The starting design is a helical minibinder of 73 residues that lies with its first helix and the following loop against glutathionyl-hydroquinone reductase from Actinomycetes.

Target sequence: MYSGVYRCGFAGSQQAYEAAYARLFTALDWVSDRLTNQRYLVGDTITEADVRLFTTLARFDPVYHGHFKCNRSKLSEMPVLWAYARDLFQTPGFGDTVDFVQIKQHYYIVHADINPTRIVPKGPDLANWLSPHGREALGGRPFGDGKPPGPPFDGERVPAGHGA

Starting binder sequence: SIEELRNPIATALELNPDISEEEYERYERMLELLTEEEIERLGRMLRRAYSSEGWRRFIEALIEVLDRKERQQ

In silico complex, binder last:
Amino acid sequence: MYSGVYRCGFAGSQQAYEAAYARLFTALDWVSDRLTNQRYLVGDTITEADVRLFTTLARFDPVYHGHFKCNRSKLSEMPVLWAYARDLFQTPGFGDTVDFVQIKQHYYIVHADINPTRIVPKGPDLANWLSPHGREALGGRPFGDGKPPGPPFDGERVPAGHGA
Amino acid sequence: SIEELRNPIATALELNPDISEEEYERYERMLELLTEEEIERLGRMLRRAYSSEGWRRFIEALIEVLDRKERQQ
């Protein structure tokens, strides 16, 4: 997933880009199918796999769709993945660590080869991420038998997924 | 197709937090060396991996096969 979006954005040929694009969206479709009937990627409980995937999904519409030409669909146009991303975003320790302004600035300003004007897009609208997702109907125990993480806002970040 | 069966295995590998980007790129090349029988077996394990334990067993089996392919290079 993460390597797929970078291979799209930094492809050195049309052929390399089209191959990466096809693999990326095939992988996203597989993830979408898996998440149709199961709350989280591995099963009923959030795992590090969900954390890693969330970092990609959080950046998809603000960065990867346009900046890396991953433009078959926006995340917001893939209903199962969009609901899953909002479910995680509204989960303690996920959305509360996301800084869309910093994320966009990091990509659009740093990658001068792709974006020489360094113009930073104004979107996405954060309120759309807070829309009801309905995934509670799938059940699940987000933290297993454990407790939700404490609020991570003031200096904690979601563990170990790779940003960028 | 065989590519359709291989892609979920590659995706699950990349989502494994214990695999770095560099390690994934190395293993991705070994995925091309999986036999149809290996892909079918691993695919069945992945489809049945509904828990952290099942997922861990799938990942361990996958890494064992990929390490063997790499040693044979």

Along the binder's first helix, N7, P8 and T11 cover a helical patch formed by target T26, A27 and W30. Binder E14 hydrogen-bonds to the target's N-terminus, L15 rests against target L41 and L53, and the loop's backbone engages target R52. Further along the binder, L46 meets target W30 and W55 meets target V42. All structures and binding effects are computed rather than measured, and may be mistaken. Each variant is compared with the baseline, the best design up to that point.

E28S, in the second helix, is predicted to impair binding. The glutamate forms a salt bridge with target R7, whereas the short, neutral serine finds no lasting partner. Loss of the charge pair probably accounts for the result, and E28 is retained.

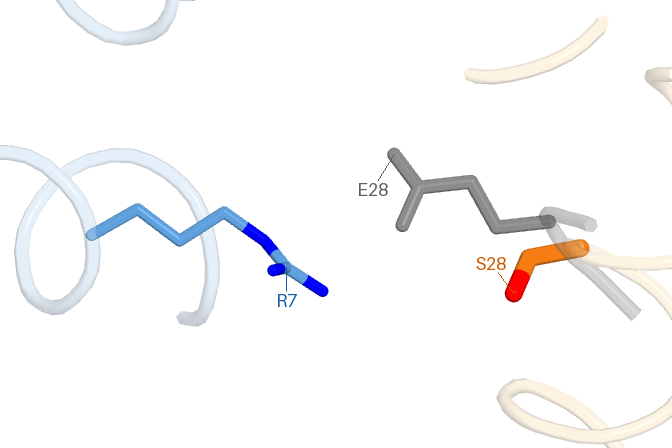
E28S beside target R7, with the old side chain in gray, the new one in orange and the target in blue. In every panel, a dashed line is a polar contact in that particular model; the text follows the consensus of the predictions, so the two can differ.

Combining L15V in the first helix with S51M in the loop before the fourth makes predicted binding much weaker. Originally L15 lies against target L41 and L53, and S51 only grazes target V42. The variant cannot be placed reliably on the target, so its contacts offer no way to divide responsibility between the mutations.

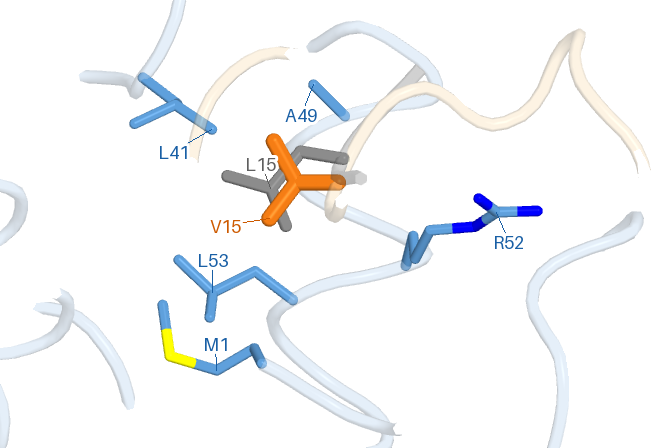
L15V superimposed on the baseline pose, with target M1, L41, A49, R52 and L53.

With E21A and A49M together, predicted affinity decreases. Shortening E21 in the second helix removes its contact with target Y2, while binder loop position 49 keeps its backbone hydrogen bond to target R34. The lost tyrosine contact is a plausible cause, although a cost from the bulkier methionine cannot be excluded.

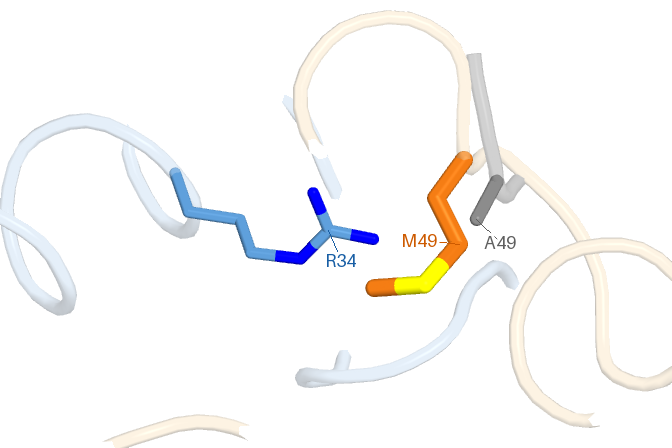
Binder mutation A49M next to target R34.

The loop mutation I19D is computed to be highly unfavorable. I19 bonds to target R52 through its backbone, which aspartate could also do, yet the variant has no dependable binding mode. Replacing a hydrophobic side chain with a charge may disturb the loop shape that presents this backbone.

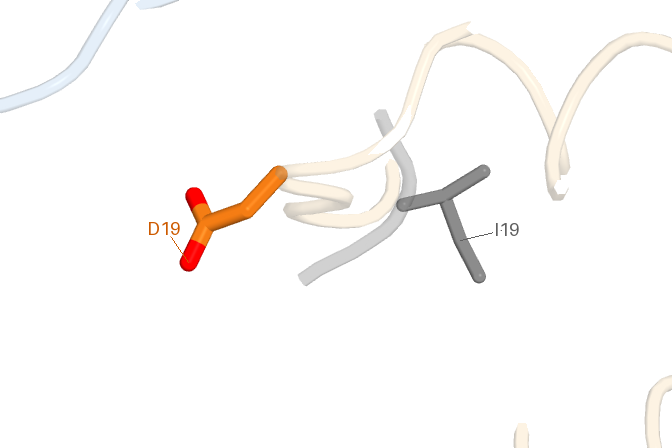
I19D overlaid on the baseline pose, with no target residue near enough to draw.

A variant carrying the loop mutations P17R and S51M is predicted to bind far worse. P17 normally sits against target E48, and although arginine could in principle pair with that acid, no trustworthy placement emerges. Proline's rigidity may matter, but so may S51M, which was also present in an earlier poorly placed variant.

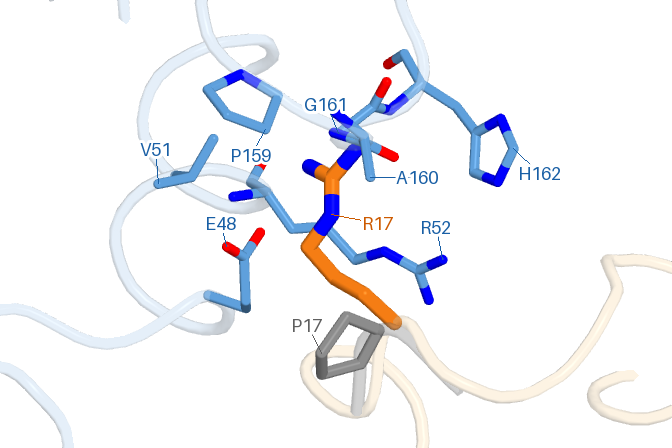
P17R superimposed on the baseline pose, with target residues including E48, V51 and R52.

N7V, in the first helix, is predicted to improve binding. Asparagine touches target T26, whereas valine covers both T26 and A27, and binder W55 gains contact with target L41. A compact nonpolar side chain seems better matched than an amide to the methyl groups of threonine and alanine. N7V enters the baseline.

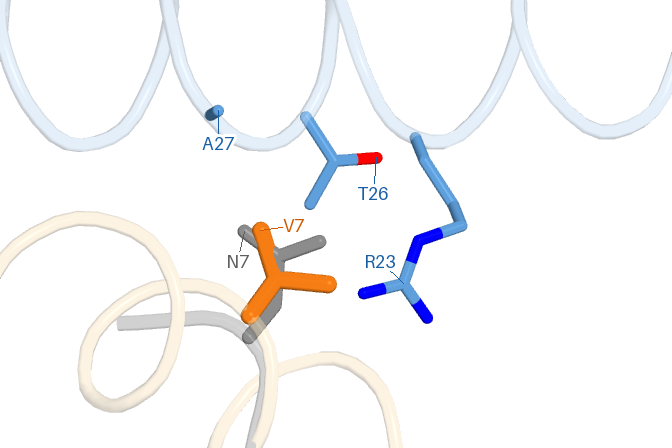
N7V facing target R23, T26 and A27.

Predicted binding is weaker with S52E, at the start of the fourth helix. The serine only skims target V42 and T47. The glutamate, with the binder now sitting differently, forms a salt bridge to target R52 but also approaches target E48. Repulsion between the acids, or the rearrangement itself, may outweigh the new pairing in this pose.

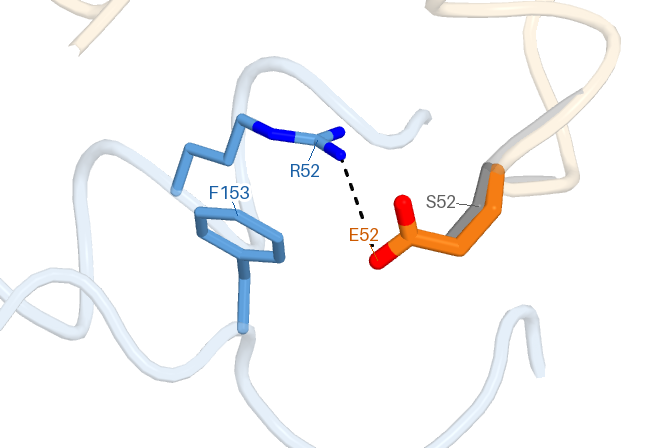
S52E with target R52 and F153, the earlier binder being overlaid on the variant's pose.

The conservative pair L15V and I19L sharply decreases predicted affinity. Position 19 keeps its backbone bond to target R52, but V15 contacts target L41 and A49 where the baseline leucine reaches L41, R52 and L53. Binder P17 also loses a backbone bond to target R52 and W55 leaves target L41, though E14 gains a bond to the backbone of target Y2. Valine's shorter reach is a likely cause, but it is not tested alone.

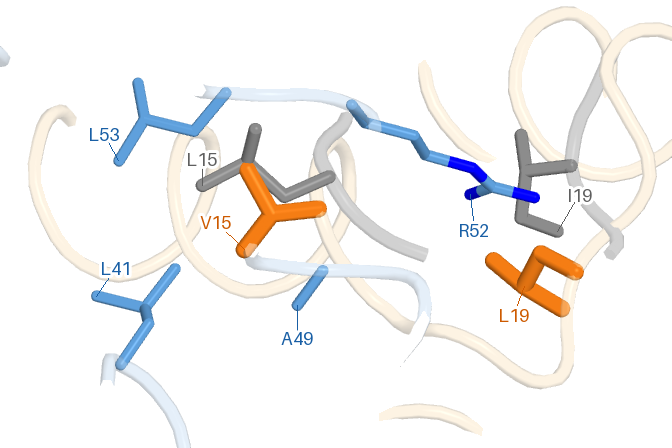
L15V and I19L with target L41, A49, R52 and L53.

On its own, L15N is predicted to impair binding severely. The binder shifts, and the asparagine hydrogen-bonds to target T56 and the backbone of Y2, staying against R52 but giving up L41 and L53. Polar bonds apparently do not repay the loss of leucine's hydrophobic fit.

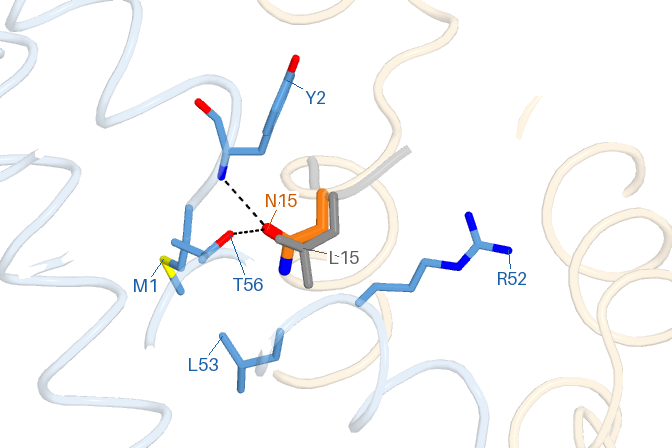
L15N among target M1, Y2, R52, L53 and T56, with the earlier binder overlaid on the variant's pose.

Together, P8S in the first helix and Y50K in the loop after the third are computed to be favorable. Their own partners do not change: position 8 stays on target W30, and position 50 remains at the fringe of target Q38, V42 and G43. Elsewhere, binder E4 gains target T26 and V7 gains target R23, while W55 loses target L41. Removing proline may let the helix settle more closely, but neither mutation can be credited separately. Both join N7V in the baseline.

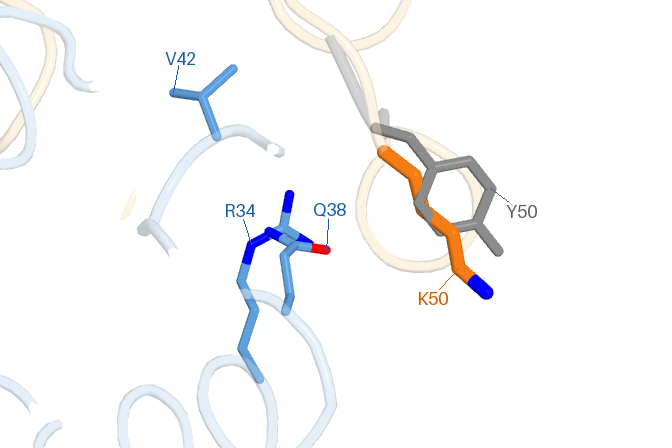
Y50K near target R34, Q38 and V42.

R57E leaves predicted affinity essentially unchanged. Neither side chain at this fourth-helix position makes a persistent contact with the target, which probably explains why even a charge reversal is tolerated. It is not adopted.

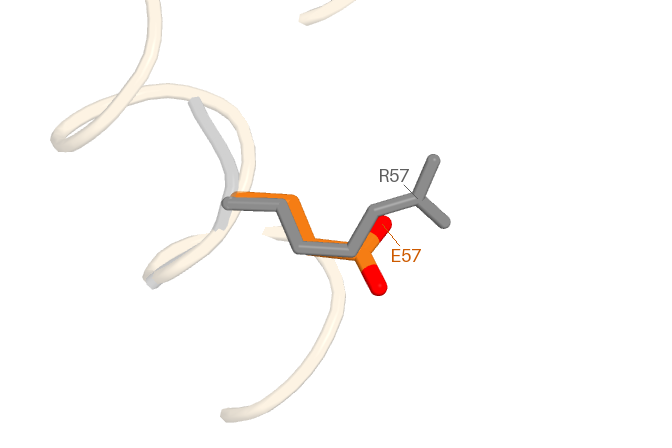
R57E, with no target residue within drawing distance.

Introducing E14Q and L46E gives much weaker predicted binding. Q14 preserves most of the glutamate's contacts but loses the hydrogen bond to the backbone of target S3. In the third helix, E46 stays against target W30 and trades a backbone bond to R34 for a salt bridge, while binder E28 loses a baseline salt bridge with target R23. Neutralizing an acid near the start of a target helix and placing a charge against tryptophan could each be costly.

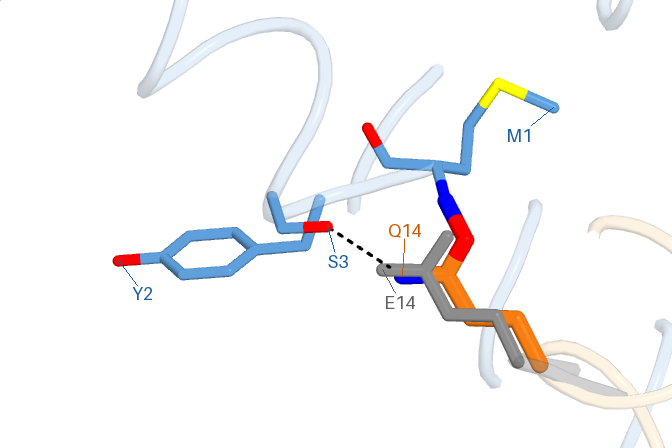
E14Q alongside target M1, Y2 and S3.

When S52E is made on the current baseline, predicted binding is about the same. This time the glutamate simply rests against target T47, without the earlier approach to target E48 and R52. Its effect thus appears to depend on the surrounding sequence and pose, and the serine stays.

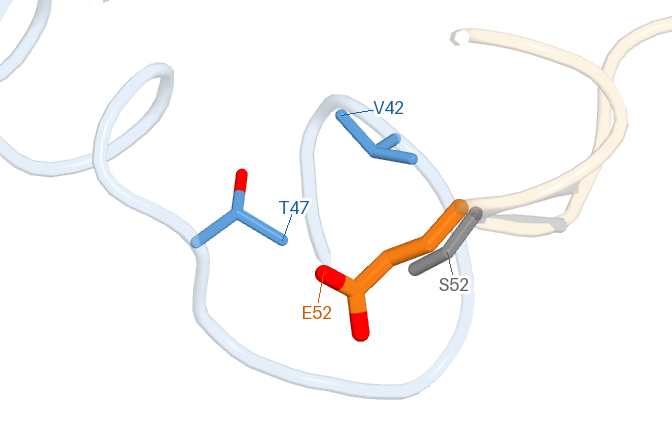
S52E beside target V42 and T47.

The combination of I19V and Y24F is computed to be roughly neutral. V19 maintains the backbone bond to target R52, and in the second helix F24 stays marginally in touch with target S3 while leaving R23. Binder K50 gains a hydrogen bond to target Q38 as V7 loses target R23. Position 19 seems to accept another branched hydrophobic residue, but neither mutation is kept.

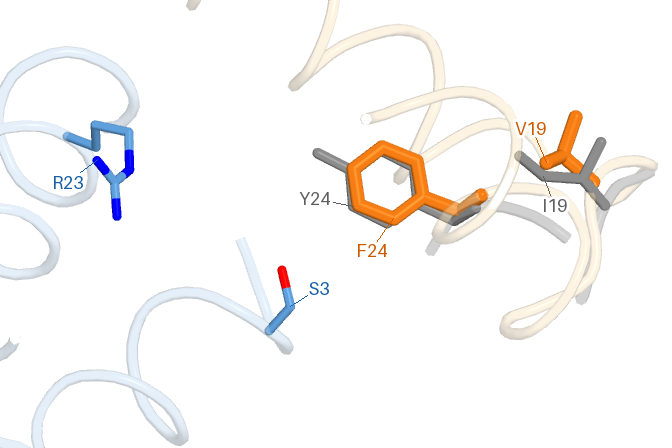
I19V and Y24F with target S3 and R23.

Predicted affinity decreases greatly when E32D accompanies W55F. In the baseline, E32 of the second helix forms a salt bridge with target R23, and W55 of the fourth spans target R34 and V42. Aspartate loses the bridge, phenylalanine retains only V42, and binder L15 loses contact with target R52. Both mutations preserve chemical class, suggesting that reach matters at one or both sites.

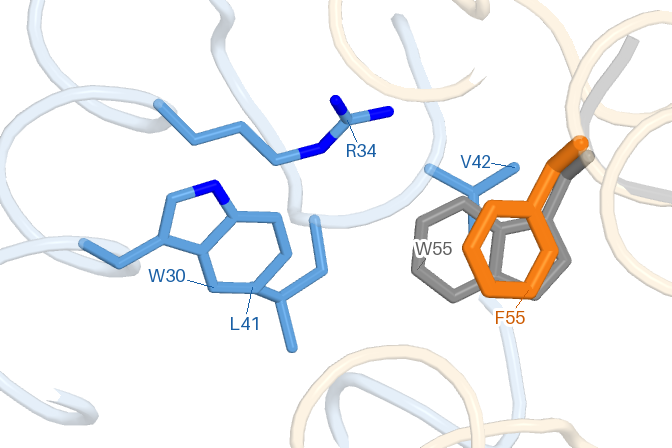
W55F with target W30, R34, L41 and V42.

The binder with L15M and A49D is predicted to bind much worse. M15 holds on to target L41 but not R52 or L53, and D49 loses the backbone bond to target R34. Binder E14 also gives up its hydrogen bonds to target S3 and R52. New contacts, from binder A12 to target W30 and from P17 to target V42 and T47, apparently fail to compensate, and either mutation could drive the disruption.

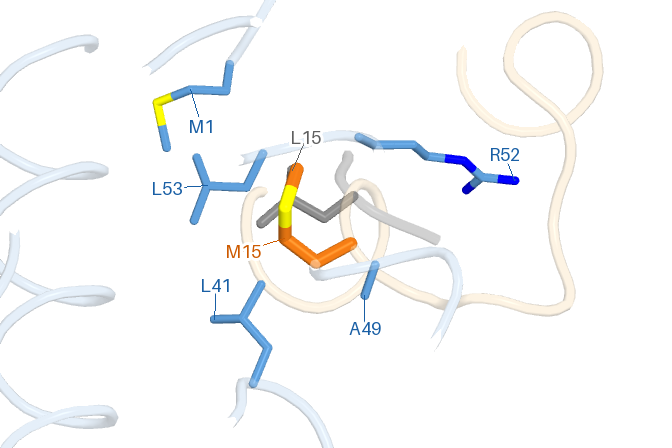
L15M amid target M1, L41, A49, R52 and L53.

As a single mutation, W55M is computed to be strongly unfavorable. Methionine hardly reaches target R34 and V42, against which the tryptophan lies. This isolates position 55 and suggests that the broad, rigid indole supplies a surface that a slender, flexible chain cannot.

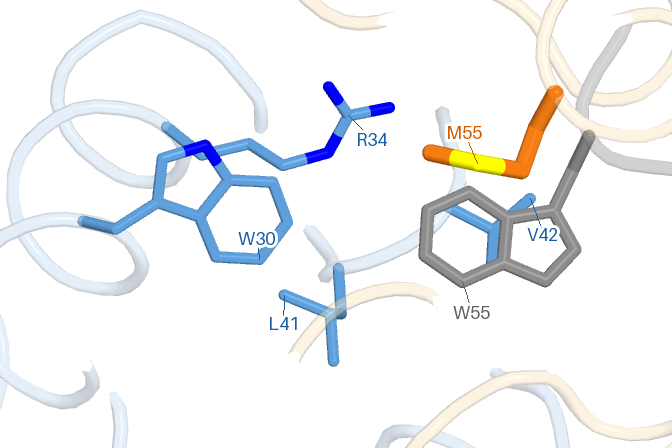
W55M near target W30, R34, L41 and V42.

L15W makes predicted binding far weaker. Tryptophan keeps leucine's partners, target L41, R52 and L53, and adds M1 and Y2. However, binder E14 loses its backbone bond to target R52, and E28 its salt bridge with target R23. The larger ring may gain its extra contact by pushing neighboring polar groups out of position.

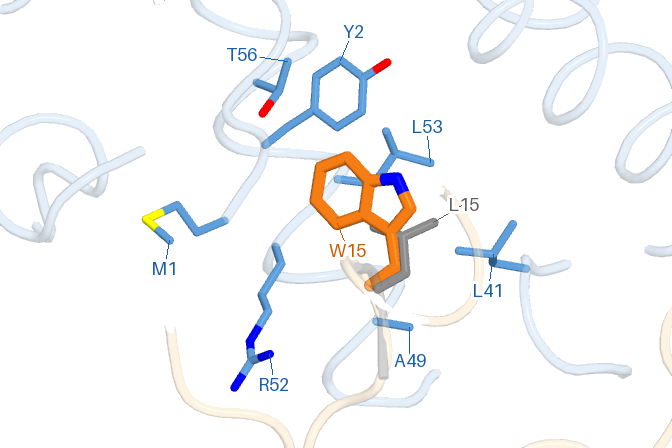
L15W surrounded by target M1, Y2, L41, A49, R52, L53 and T56.

S51T has no appreciable effect on predicted binding. Like serine, threonine only brushes target V42, so the added methyl group appears to find little use in this loop, and the baseline stands.

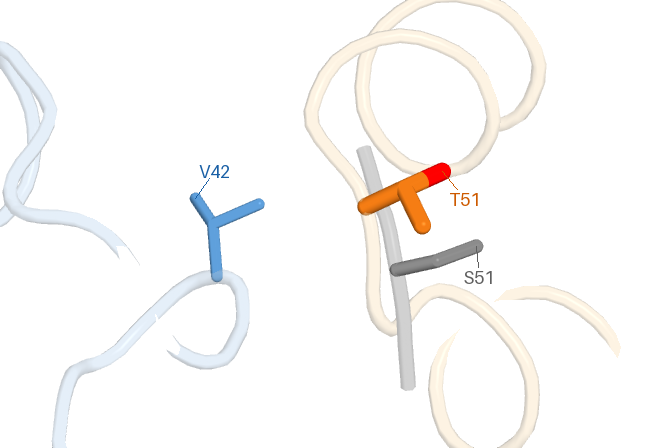
S51T next to target V42.

The best design overall therefore carries N7V, P8S and Y50K. It is predicted to bind far better than the starting design, and its interface is modelled with confidence.

Final binder sequence: SIEELRVSIATALELNPDISEEEYERYERMLELLTEEEIERLGRMLRRAKSSEGWRRFIEALIEVLDRKERQQ

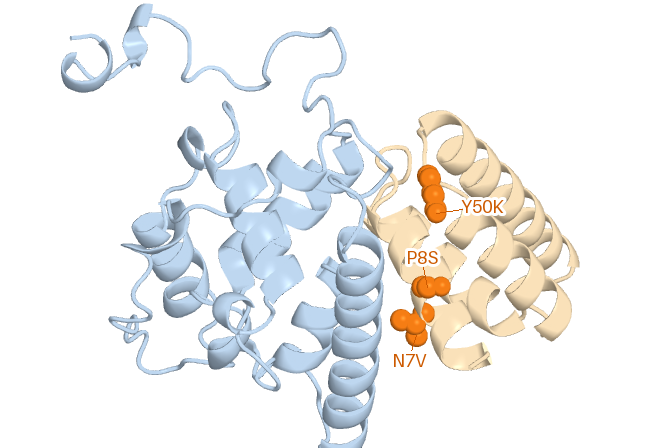
The final complex, with the target in pale blue, the binder in pale orange and the side chains changed by N7V, P8S and Y50K as orange spheres.

Against this target, the predictions favor a first helix that lays compact side chains on the patch of target R23, T26, A27 and W30. Valine is preferred to asparagine at binder position 7, while serine at 8 is supported only in combination with lysine at 50. The clearest side-chain requirements are leucine at 15, fitted against target L41, R52 and L53, and tryptophan at 55, spanning target R34 and V42. Around these, the favored design keeps glutamate at 14 for the target's N-terminus and at 28 and 32 for target R7 and R23, with binder E21 on target Y2 and L46 on target W30. Of these supporting residues, only E28 is tested alone.

The predictions also favor preserving the loops whose backbones bond to target R52 and R34, with proline at binder position 17, isoleucine or valine at 19 and alanine at 49, although much of that evidence comes from paired mutations. Peripheral changes such as S51T and R57E are tolerated without gain. The changes to avoid are a smaller, larger or polar residue at 15, a smaller one at 55, aspartate at 19, shortening the salt-bridging glutamates, and possibly methionine at 51.